Side-chain changes in a minibinder against a DUF1653 protein

The target is a bacterial DUF1653 domain-containing protein.

Target sequence: MDELEKRKIELRNHKGKIVRHFKGKDYLILDFAIYTETEEELVIYKALYSNCGVFARPIDMFVSEVDHRKYPQINQKLRFELVESIS

Starting minibinder sequence: GEPLSAKHLNPRVFRDIVRKISRELGARVSPRDVTVQLLARSPDVALLVVLLRHVAGGVVEMIVYFFAVDRRGNVRLISSQEATRLKERLSQ

In silico complex, binder last:
């Protein structure tokens, strides 16, 4: 199984969990949907800042890596990474 | 005890959060439907996001609340705008 498919499988298990975008913004994973026009899978997620808007993004783009050529100061590998729960 | 360690929330702080959410919602809230995550912290304050799994009229929704917690474990329900400003301050 290639790396991209492993990331998607892991992400699908994170419905209801919080992820951090590499620019520091946090989001709640709400659900996953199929866009019927293109058949692509979308991640449905909610901003945890400002007006808490809801967004959709193709899952391939959601699980992609940070472009470290463009952002050499960023240590985060993936564009979105899981924020650990506390108990 | 401490209100928040790196991995654990003081049970009293958790109970206070559940009570405040129940008051805000106007309904009883089961602790098992509540998830707490740390968004940012300093020695003096922690910013928490609290997720409530709420079922009303057969519909499941996730309700989001923001809390500030001080060093003594006092919790305060805050708006998303206040949470945004606090997060920015703590990330400096």
């Amino acid at each position: 199984m290639d790396e991209l498919e492993k990331r998607k499988i892991e992400l699908r298990n994170h419905k209801g969990k919080i992820v951090r975008h590499f620019k520091g913004k946090d989001y709640l994973i709400l659900d996953f949907a199929i866009y019927t026009e293109t058949e692509e899978e979308l991640v449905i997620y909610k901003a945890l800042y400002s007006n808490c808007g809801v967004f959709a993004r193709p899952i391939d783009m959601f699980v992609s890596e940070v472009d470290h050529r463009k952002y050499p100061q960023i240590n985060q590998k993936l564009r979105f990474e899981l924020v650990e729960s506390i108990s | 005890g401490e209100p928040l360690s790196a991995k654990h929330l003081n049970p009293r702080v958790f109970r206070d959060i559940v009570r405040k959410i129940s008051r805000e919602l106007g309904a009883r809230v089961s602790p098992r439907d509540v998830t707490v995550q740390l968004l940012a912290r300093s020695p003096d304050v922690a910013l928490l996001v609290v997720l409530l799994r709420h079922v009303a009229g057969g519909v499941v929704e996730m309700i989001v609340y923001f809390f500030a917690v001080d060093r003594r474990g006092n919790v305060r329900l805050i708006s998303s705008q206040e949470a945004t400003r606090l997060k920015e301050r703590l990330s400096q």

All structures and outcomes described here are computed predictions, and none has been tested by experiment.

In our computational screen, the binder changes Gln37Val and Leu51Val together are predicted to strengthen binding greatly. In the binder's first strand, Gln37 lies against target Ile18 and Ser85, hydrogen bonding to the serine. Valine gives up that bond but keeps both neighbours and adds target Val83. In the second strand, Val51 retains target Leu28 and loses Ile18, while binder Met62 now reaches target Lys15 and Gly16. Compact nonpolar side chains may fit this largely hydrophobic surface better, though neither change can be credited alone. This mutant becomes the parent sequence.

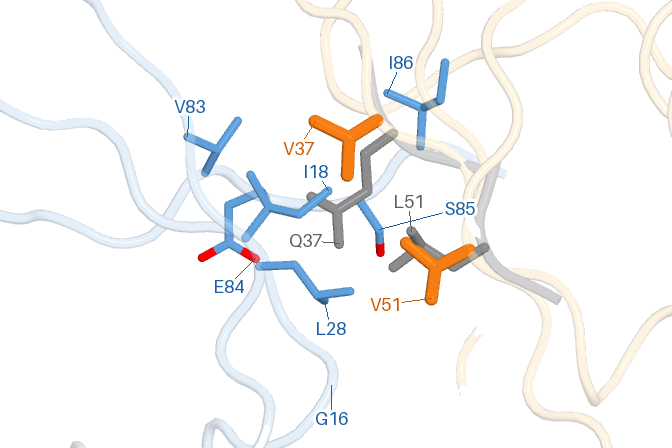
Gln37Val and Leu51Val, with old side chains in gray, new ones in orange, and target residues including Ile18, Leu28, Val83 and Ser85 in blue. The close-ups each come from a single predicted structure, whose polar contacts are dashed; only those that persist from model to model count as bonds in the text.

For the Val37Ile mutant, the predicted interface with the target is far weaker. The binder can no longer be placed reliably, so its new contacts are unknown. Isoleucine is only one carbon larger than valine, which suggests that the space among target Ile18, Val83 and Ser85 is selective for shape.

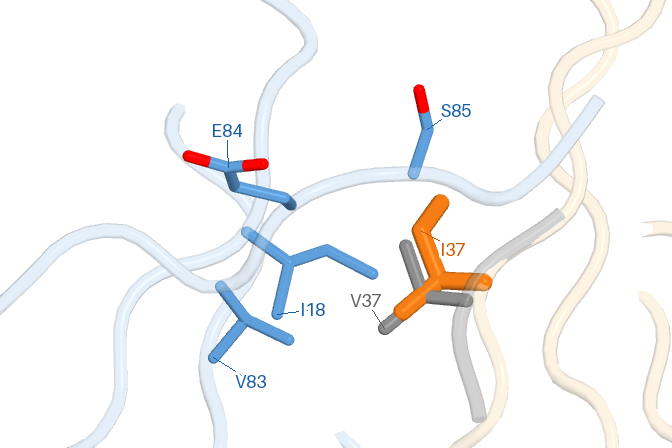
Val37Ile beside target Ile18, Val83 and Ser85.

Versus the parent sequence, Val36Phe with Leu39Ala is predicted to bind far worse. Both positions lie in the first strand, where Val36 pairs its backbone with target Ile86, and Leu39 rests on target Asp26 and makes a backbone hydrogen bond to target Arg20. The mutant has no dependable bound structure, and this pair alone cannot separate added bulk at one position from lost bulk at the other.

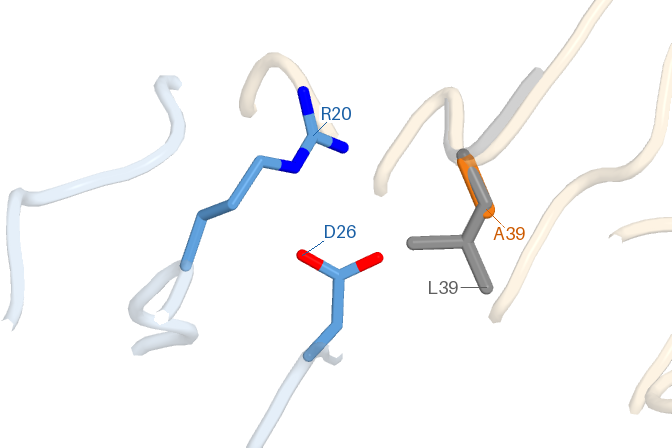
Leu39Ala near target Arg20 and Asp26, with the mutant overlaid on the parent's pose.

For Met62Ser, the model expects binding to fall sharply. Met62, in the binder's third strand, covers target Lys15 and Gly16, whereas serine only grazes target Leu28. A short polar side chain probably cannot bury the surface that methionine reaches.

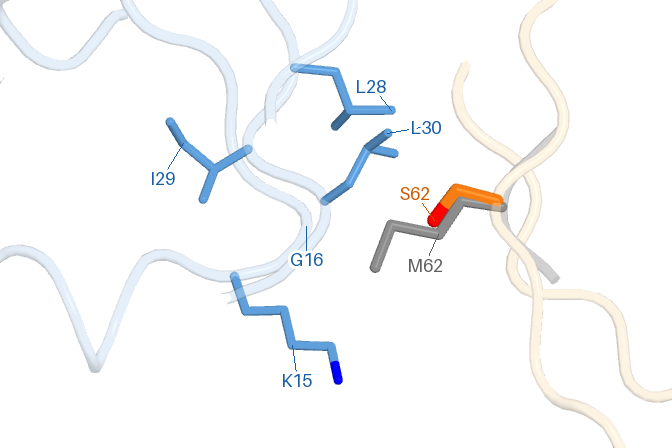
Met62Ser with target Lys15, Gly16, Leu28 and Leu30.

Once Lys87His is in the sequence, predicted affinity is much lower. From the binder's second helix, Lys87 forms a salt bridge with target Asp26 and a hydrogen bond to the backbone of target Gly24, despite the like charge of target Arg20 nearby. With histidine, the model finds no convincing binding mode. Its shorter, mostly neutral side chain may be a poor substitute for lysine's reach and charge.

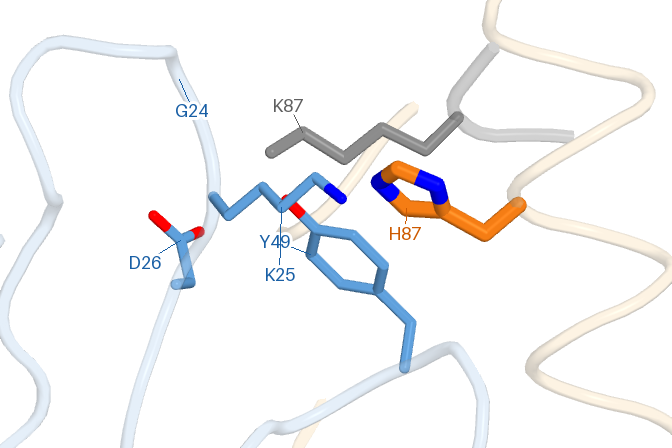
Lys87His near target Gly24, Lys25, Asp26 and Tyr49.

In the screen, Ser80Thr is predicted to weaken binding. Ser80, also in the second helix, hydrogen bonds to the backbone of target Ser50. Threonine merely brushes target Tyr49 and Ser50, and binder Phe66 loses contact with target Cys52. The added methyl group may keep the hydroxyl from lining up with this target loop.

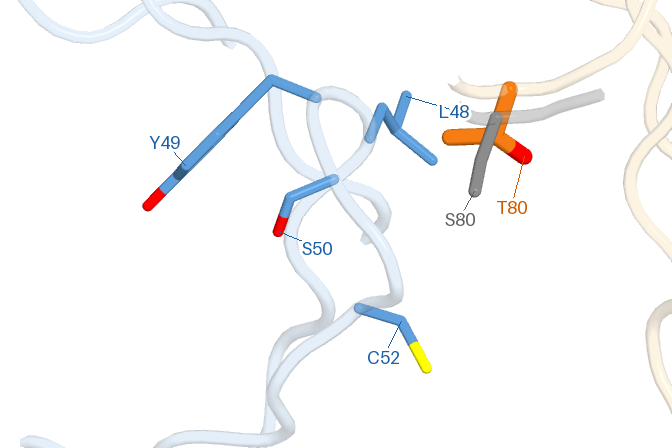
Ser80Thr beside target Leu48, Tyr49, Ser50 and Cys52.

For the mutant carrying Leu9Asn and Ser80Asp, the modelled interface is far weaker. The binder loop residue Leu9 packs against target Ile86 and shares a backbone hydrogen bond with target Ser87, and asparagine keeps neither interaction. Asp80 touches target Cys52 but loses the bond to Ser50, perhaps because a carboxylate cannot donate a hydrogen bond. New contacts between binder Val36 and target Ser87 do not compensate, and either change could be responsible.

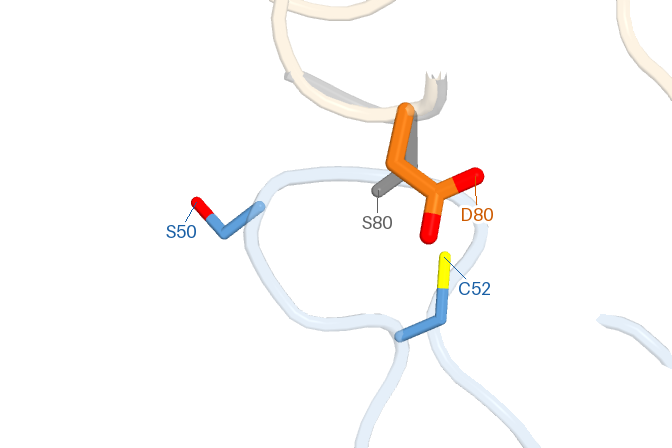
Ser80Asp with target Ser50 and Cys52.

Compared with the parent sequence, Leu9Ala with Leu39Val is expected to bind worse. Ala9 still touches target Ile86 and moves its backbone bond to that residue. Val39 keeps the backbone bond to target Arg20 but no longer reaches Asp26. Binder Phe14 and Val36 gain contact with target Ser87, while binder Val64 leaves target Lys46 and binder Phe66 leaves target Leu48 and Cys52. The two shorter side chains may together shift the binder at the expense of its third strand.

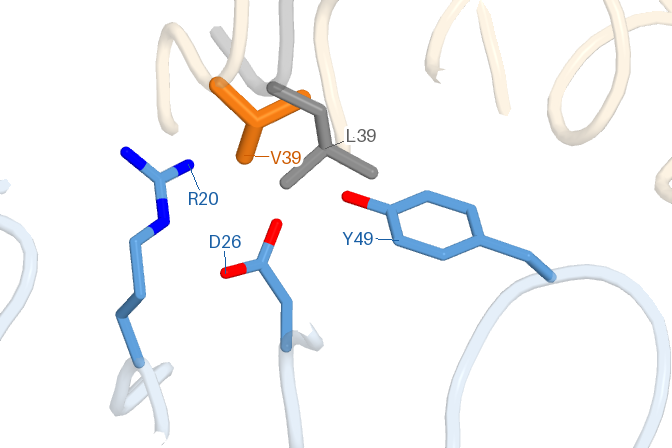
Leu39Val near target Arg20, Asp26 and Tyr49.

For His8Asp with Ser80Thr, the model expects binding to fall steeply. Binder loop position 8 only skims the end of the target chain with either side chain. Thr80 sits against target Tyr49, Ser50 and Cys52 without serine's hydrogen bond. Binder Val36 gains contacts with target Ser87, but binder Leu9 loses its bond there, and binder Val64 and Phe66 lose target Lys46 and Cys52, respectively. Since Ser80Thr alone costs less, His8Asp appears to add to the penalty, though its own contacts do not show why.

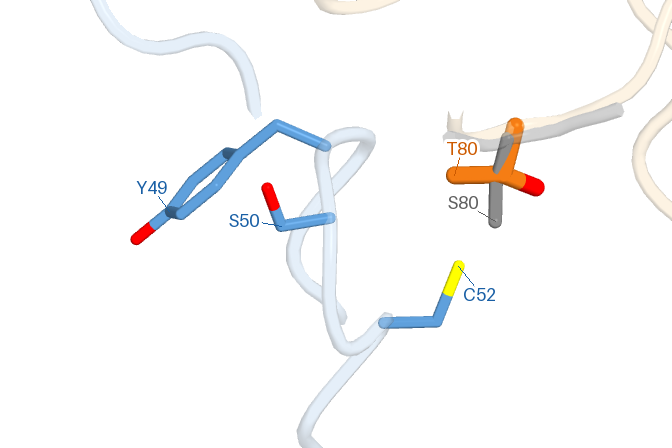
Ser80Thr with target Tyr49, Ser50 and Cys52.

With Ala6Arg and Leu9Lys in the sequence, computed affinity is about unchanged. Binder loop position 6 loses a marginal contact with target Ile86. Lys9 still packs on that isoleucine, presumably through its hydrocarbon stem, but drops the backbone bond to target Ser87, which binder Phe14 and Val36 now contact. The loop seems to tolerate some rearrangement. Neither change is kept.

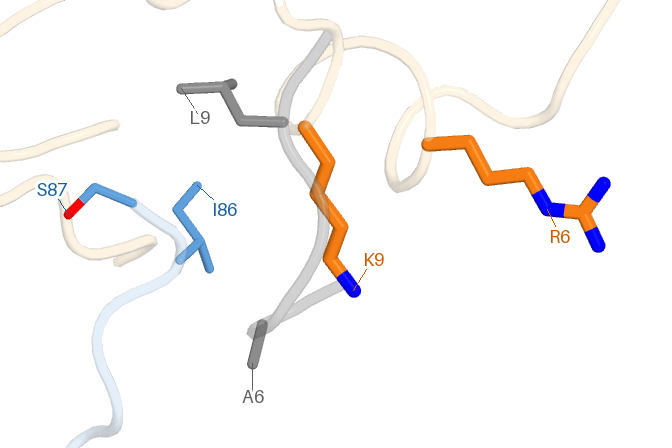
Leu9Lys and Ala6Arg near target Ile86 and Ser87.

Our screen predicts that Met62Trp strengthens binding. Tryptophan preserves the contacts with target Lys15 and Gly16 and extends to target Leu30. Binder Val51 also reaches target Ile18, although binder Leu39 loses its backbone bond to target Arg20. Taken with the serine result, this suggests that position 62 benefits from a large side chain able to cover nonpolar surface. Met62Trp joins the parent sequence.

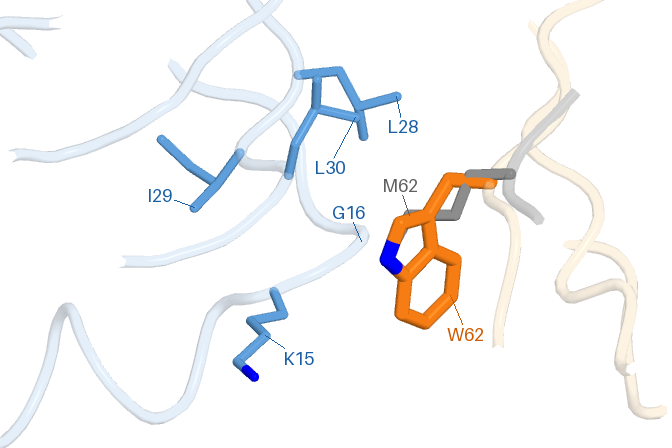
Met62Trp beside target Lys15, Gly16, Leu28 and Leu30.

For the Leu39Trp mutant, the interface is predicted to be much weaker. Tryptophan keeps leucine's contact with target Asp26, adds a hydrogen bond to it and reaches target Leu48. Elsewhere, however, binder Val37 loses target Val83, binder Val64 loses target Lys46, and binder Lys87 moves away from target Arg20. The large ring may gain its local contacts by disturbing the fit of the wider interface.

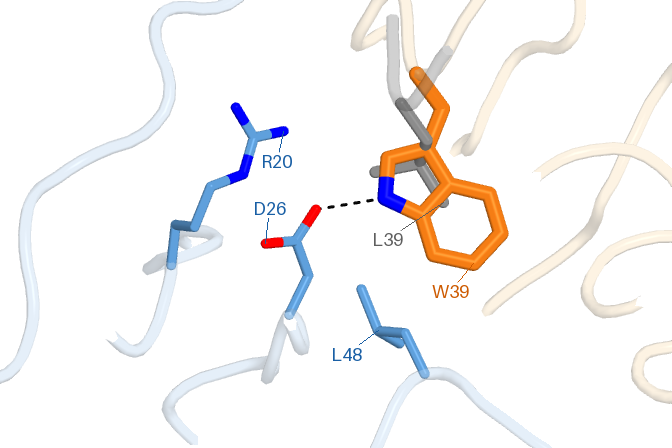
Leu39Trp among target Arg20, Asp26 and Leu48.

Versus the parent sequence, Lys7Gln is predicted to bind about equally well. The backbone hydrogen bond from this loop position to target Ser87 gives way to glancing contact with Ile86 and Ser87, and binder Leu38 leaves target Ile86. These interactions appear to contribute little, and Lys7 stays.

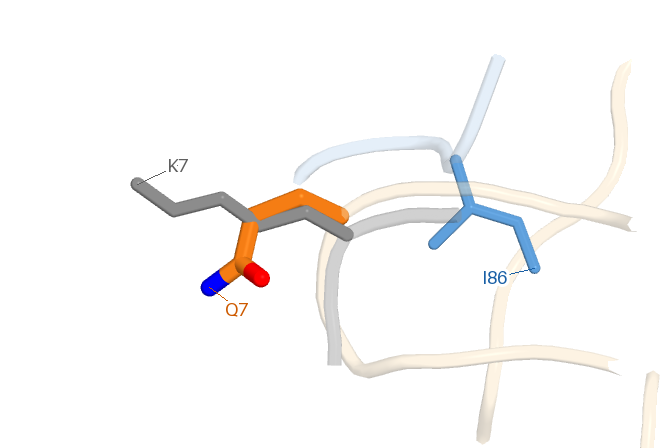
Lys7Gln near target Ile86.

For Val49Ile, the model expects a large fall in binding. Either side chain at this second-strand position touches target Ile18 and Leu48, so the local contacts do not explain the result. Binder Val64 loses target Lys46, and binder Lys87 draws away from target Arg20, hinting that the extra carbon pushes closely fitted surfaces apart.

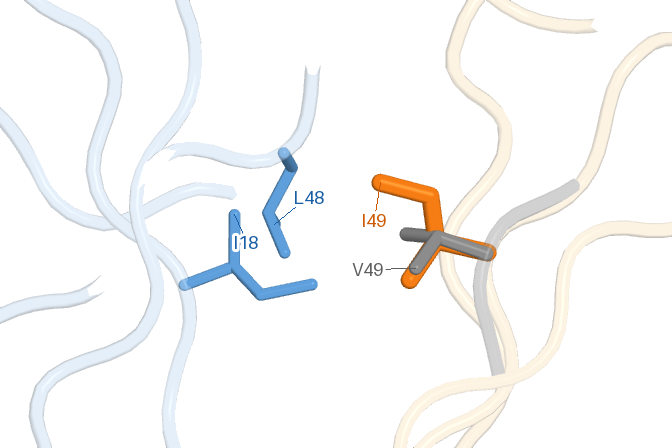
Val49Ile with target Ile18 and Leu48.

Once Ala6Gly and Val64Pro are in the sequence, predicted affinity is higher. Gly6 gives up alanine's faint contact with target Ile86. In the third strand, Pro64 keeps valine's contacts with target Lys46 and Leu48 and adds Leu28. Proline often disrupts strands, but here its compact ring seems to suit the target's nonpolar face. The contacts point toward position 64, although no mutant separates the two changes. Both enter the parent sequence.

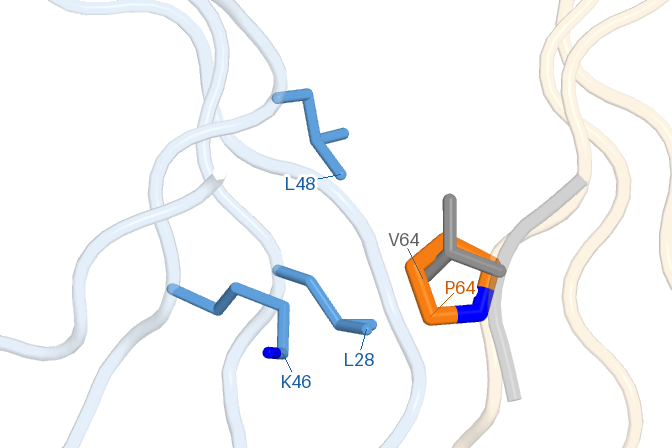
Val64Pro beside target Leu28, Lys46 and Leu48.

In the screen, Lys87Arg is predicted to leave binding essentially unchanged. Arginine maintains the salt bridge to target Asp26 and stays near target Arg20, but loses the hydrogen bond to target Gly24. A long, positive side chain therefore seems to matter more than that bond. The parent sequence keeps lysine.

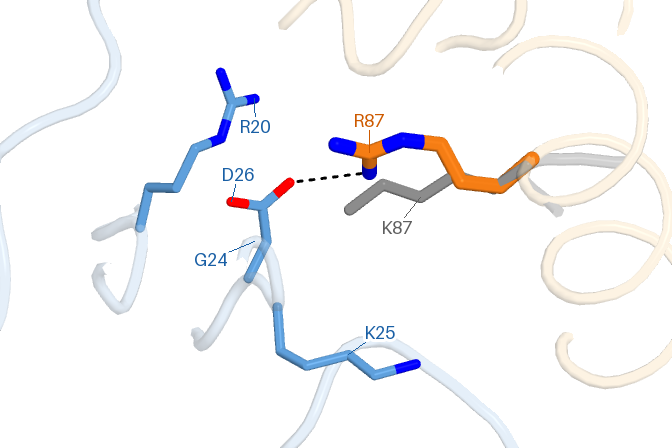
Lys87Arg near target Arg20, Gly24 and Asp26.

For the mutant combining Leu39Pro and Lys87Asp, the computed interface is weaker. Proline replaces leucine's packing on target Asp26 with only light contact there and at Arg20. Asp87 makes no lasting contact with the target, as might be expected of a short acidic side chain facing another acid. The cost cannot be divided between the changes. It is milder than that of Lys87His in an earlier parent, so a lost salt bridge may not fully explain the histidine result.

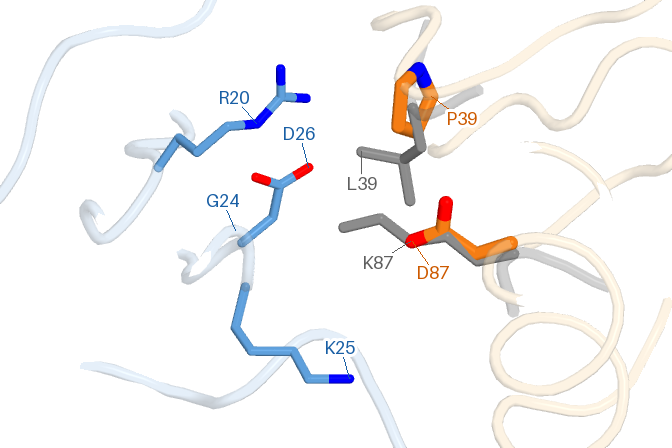
Lys87Asp and Leu39Pro with target Arg20, Gly24 and Asp26.

Against the parent sequence, His8Arg with Arg72Asp is expected to bind about as well. Binder position 8 only grazes target Ser87 before and after, and position 72 has no steady contact in either form. Both lie in loops, where the altered charges probably face solvent. Neither change is carried forward.

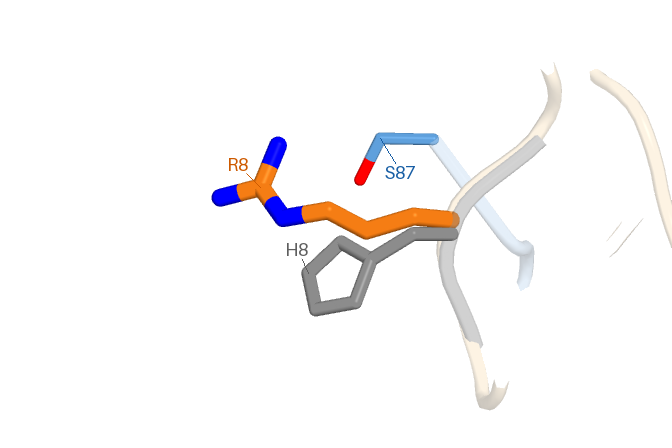
His8Arg near target Ser87.

For Val36Phe alone, the model expects binding to hold about level. Phenylalanine preserves both the backbone hydrogen bond and the packing with target Ile86, although binder Leu38 loses contact with that residue. This tolerance points to Leu39Ala as the likelier source of the loss when the two changes are paired, with the caution that the parent sequences differ. Val36 is retained.

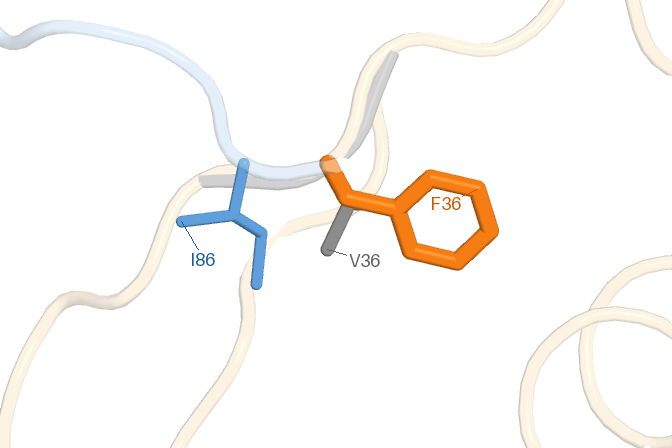
Val36Phe beside target Ile86.

The highest-ranked design in the series carries Ala6Gly, Gln37Val, Leu51Val, Met62Trp and Val64Pro. Its interface is modelled with confidence, and it is predicted to bind far better than the starting design.

Final sequence: GEPLSGKHLNPRVFRDIVRKISRELGARVSPRDVTVVLLARSPDVALLVVVLRHVAGGVVEWIPYFFAVDRRGNVRLISSQEATRLKERLSQ

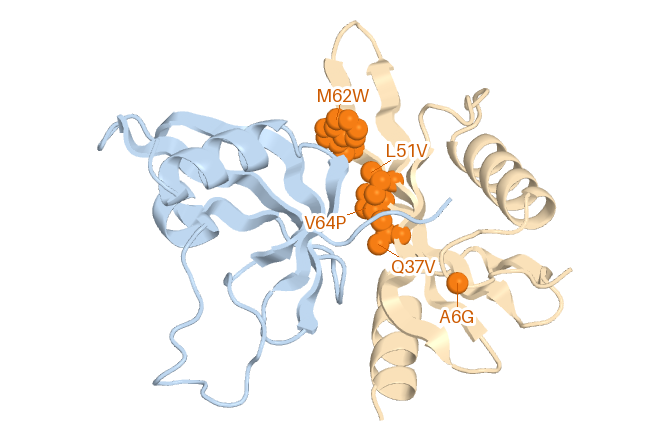
The whole final complex, with the target in pale blue, the binder in pale orange and side chains that differ from the start as orange spheres.

The predictions favor a binder whose strands fit closely over the nonpolar surface around target Ile18, Leu28 and Leu48. Compact side chains serve here, with valine at binder positions 37, 49 and 51 and proline at 64, and even isoleucine is costly at 37 or 49. Bulk is rewarded at binder position 62, where tryptophan spans target Lys15, Gly16, Leu28 and Leu30 in the final design and serine falls short. At binder position 39, leucine against target Asp26 is preferred. Tryptophan is strongly disfavored there, and alanine, valine and proline all appear in lower-ranked mutants, though each with a second change.

Around this core, the predictions favor lysine or arginine at binder position 87 to pair with target Asp26, rather than histidine or, less certainly, aspartate. They favor serine over threonine, and probably over aspartate, at binder position 80 to bond with the backbone of target Ser50. Binder Thr84 bonds to the same backbone and binder Phe66 covers target Leu48 and Cys52, but neither is varied. At target Ile86, the favored designs keep backbone pairing from binder position 36 and packing from position 9, with some freedom of side chain, while binder loop positions 6, 7 and 72 appear to ask for little.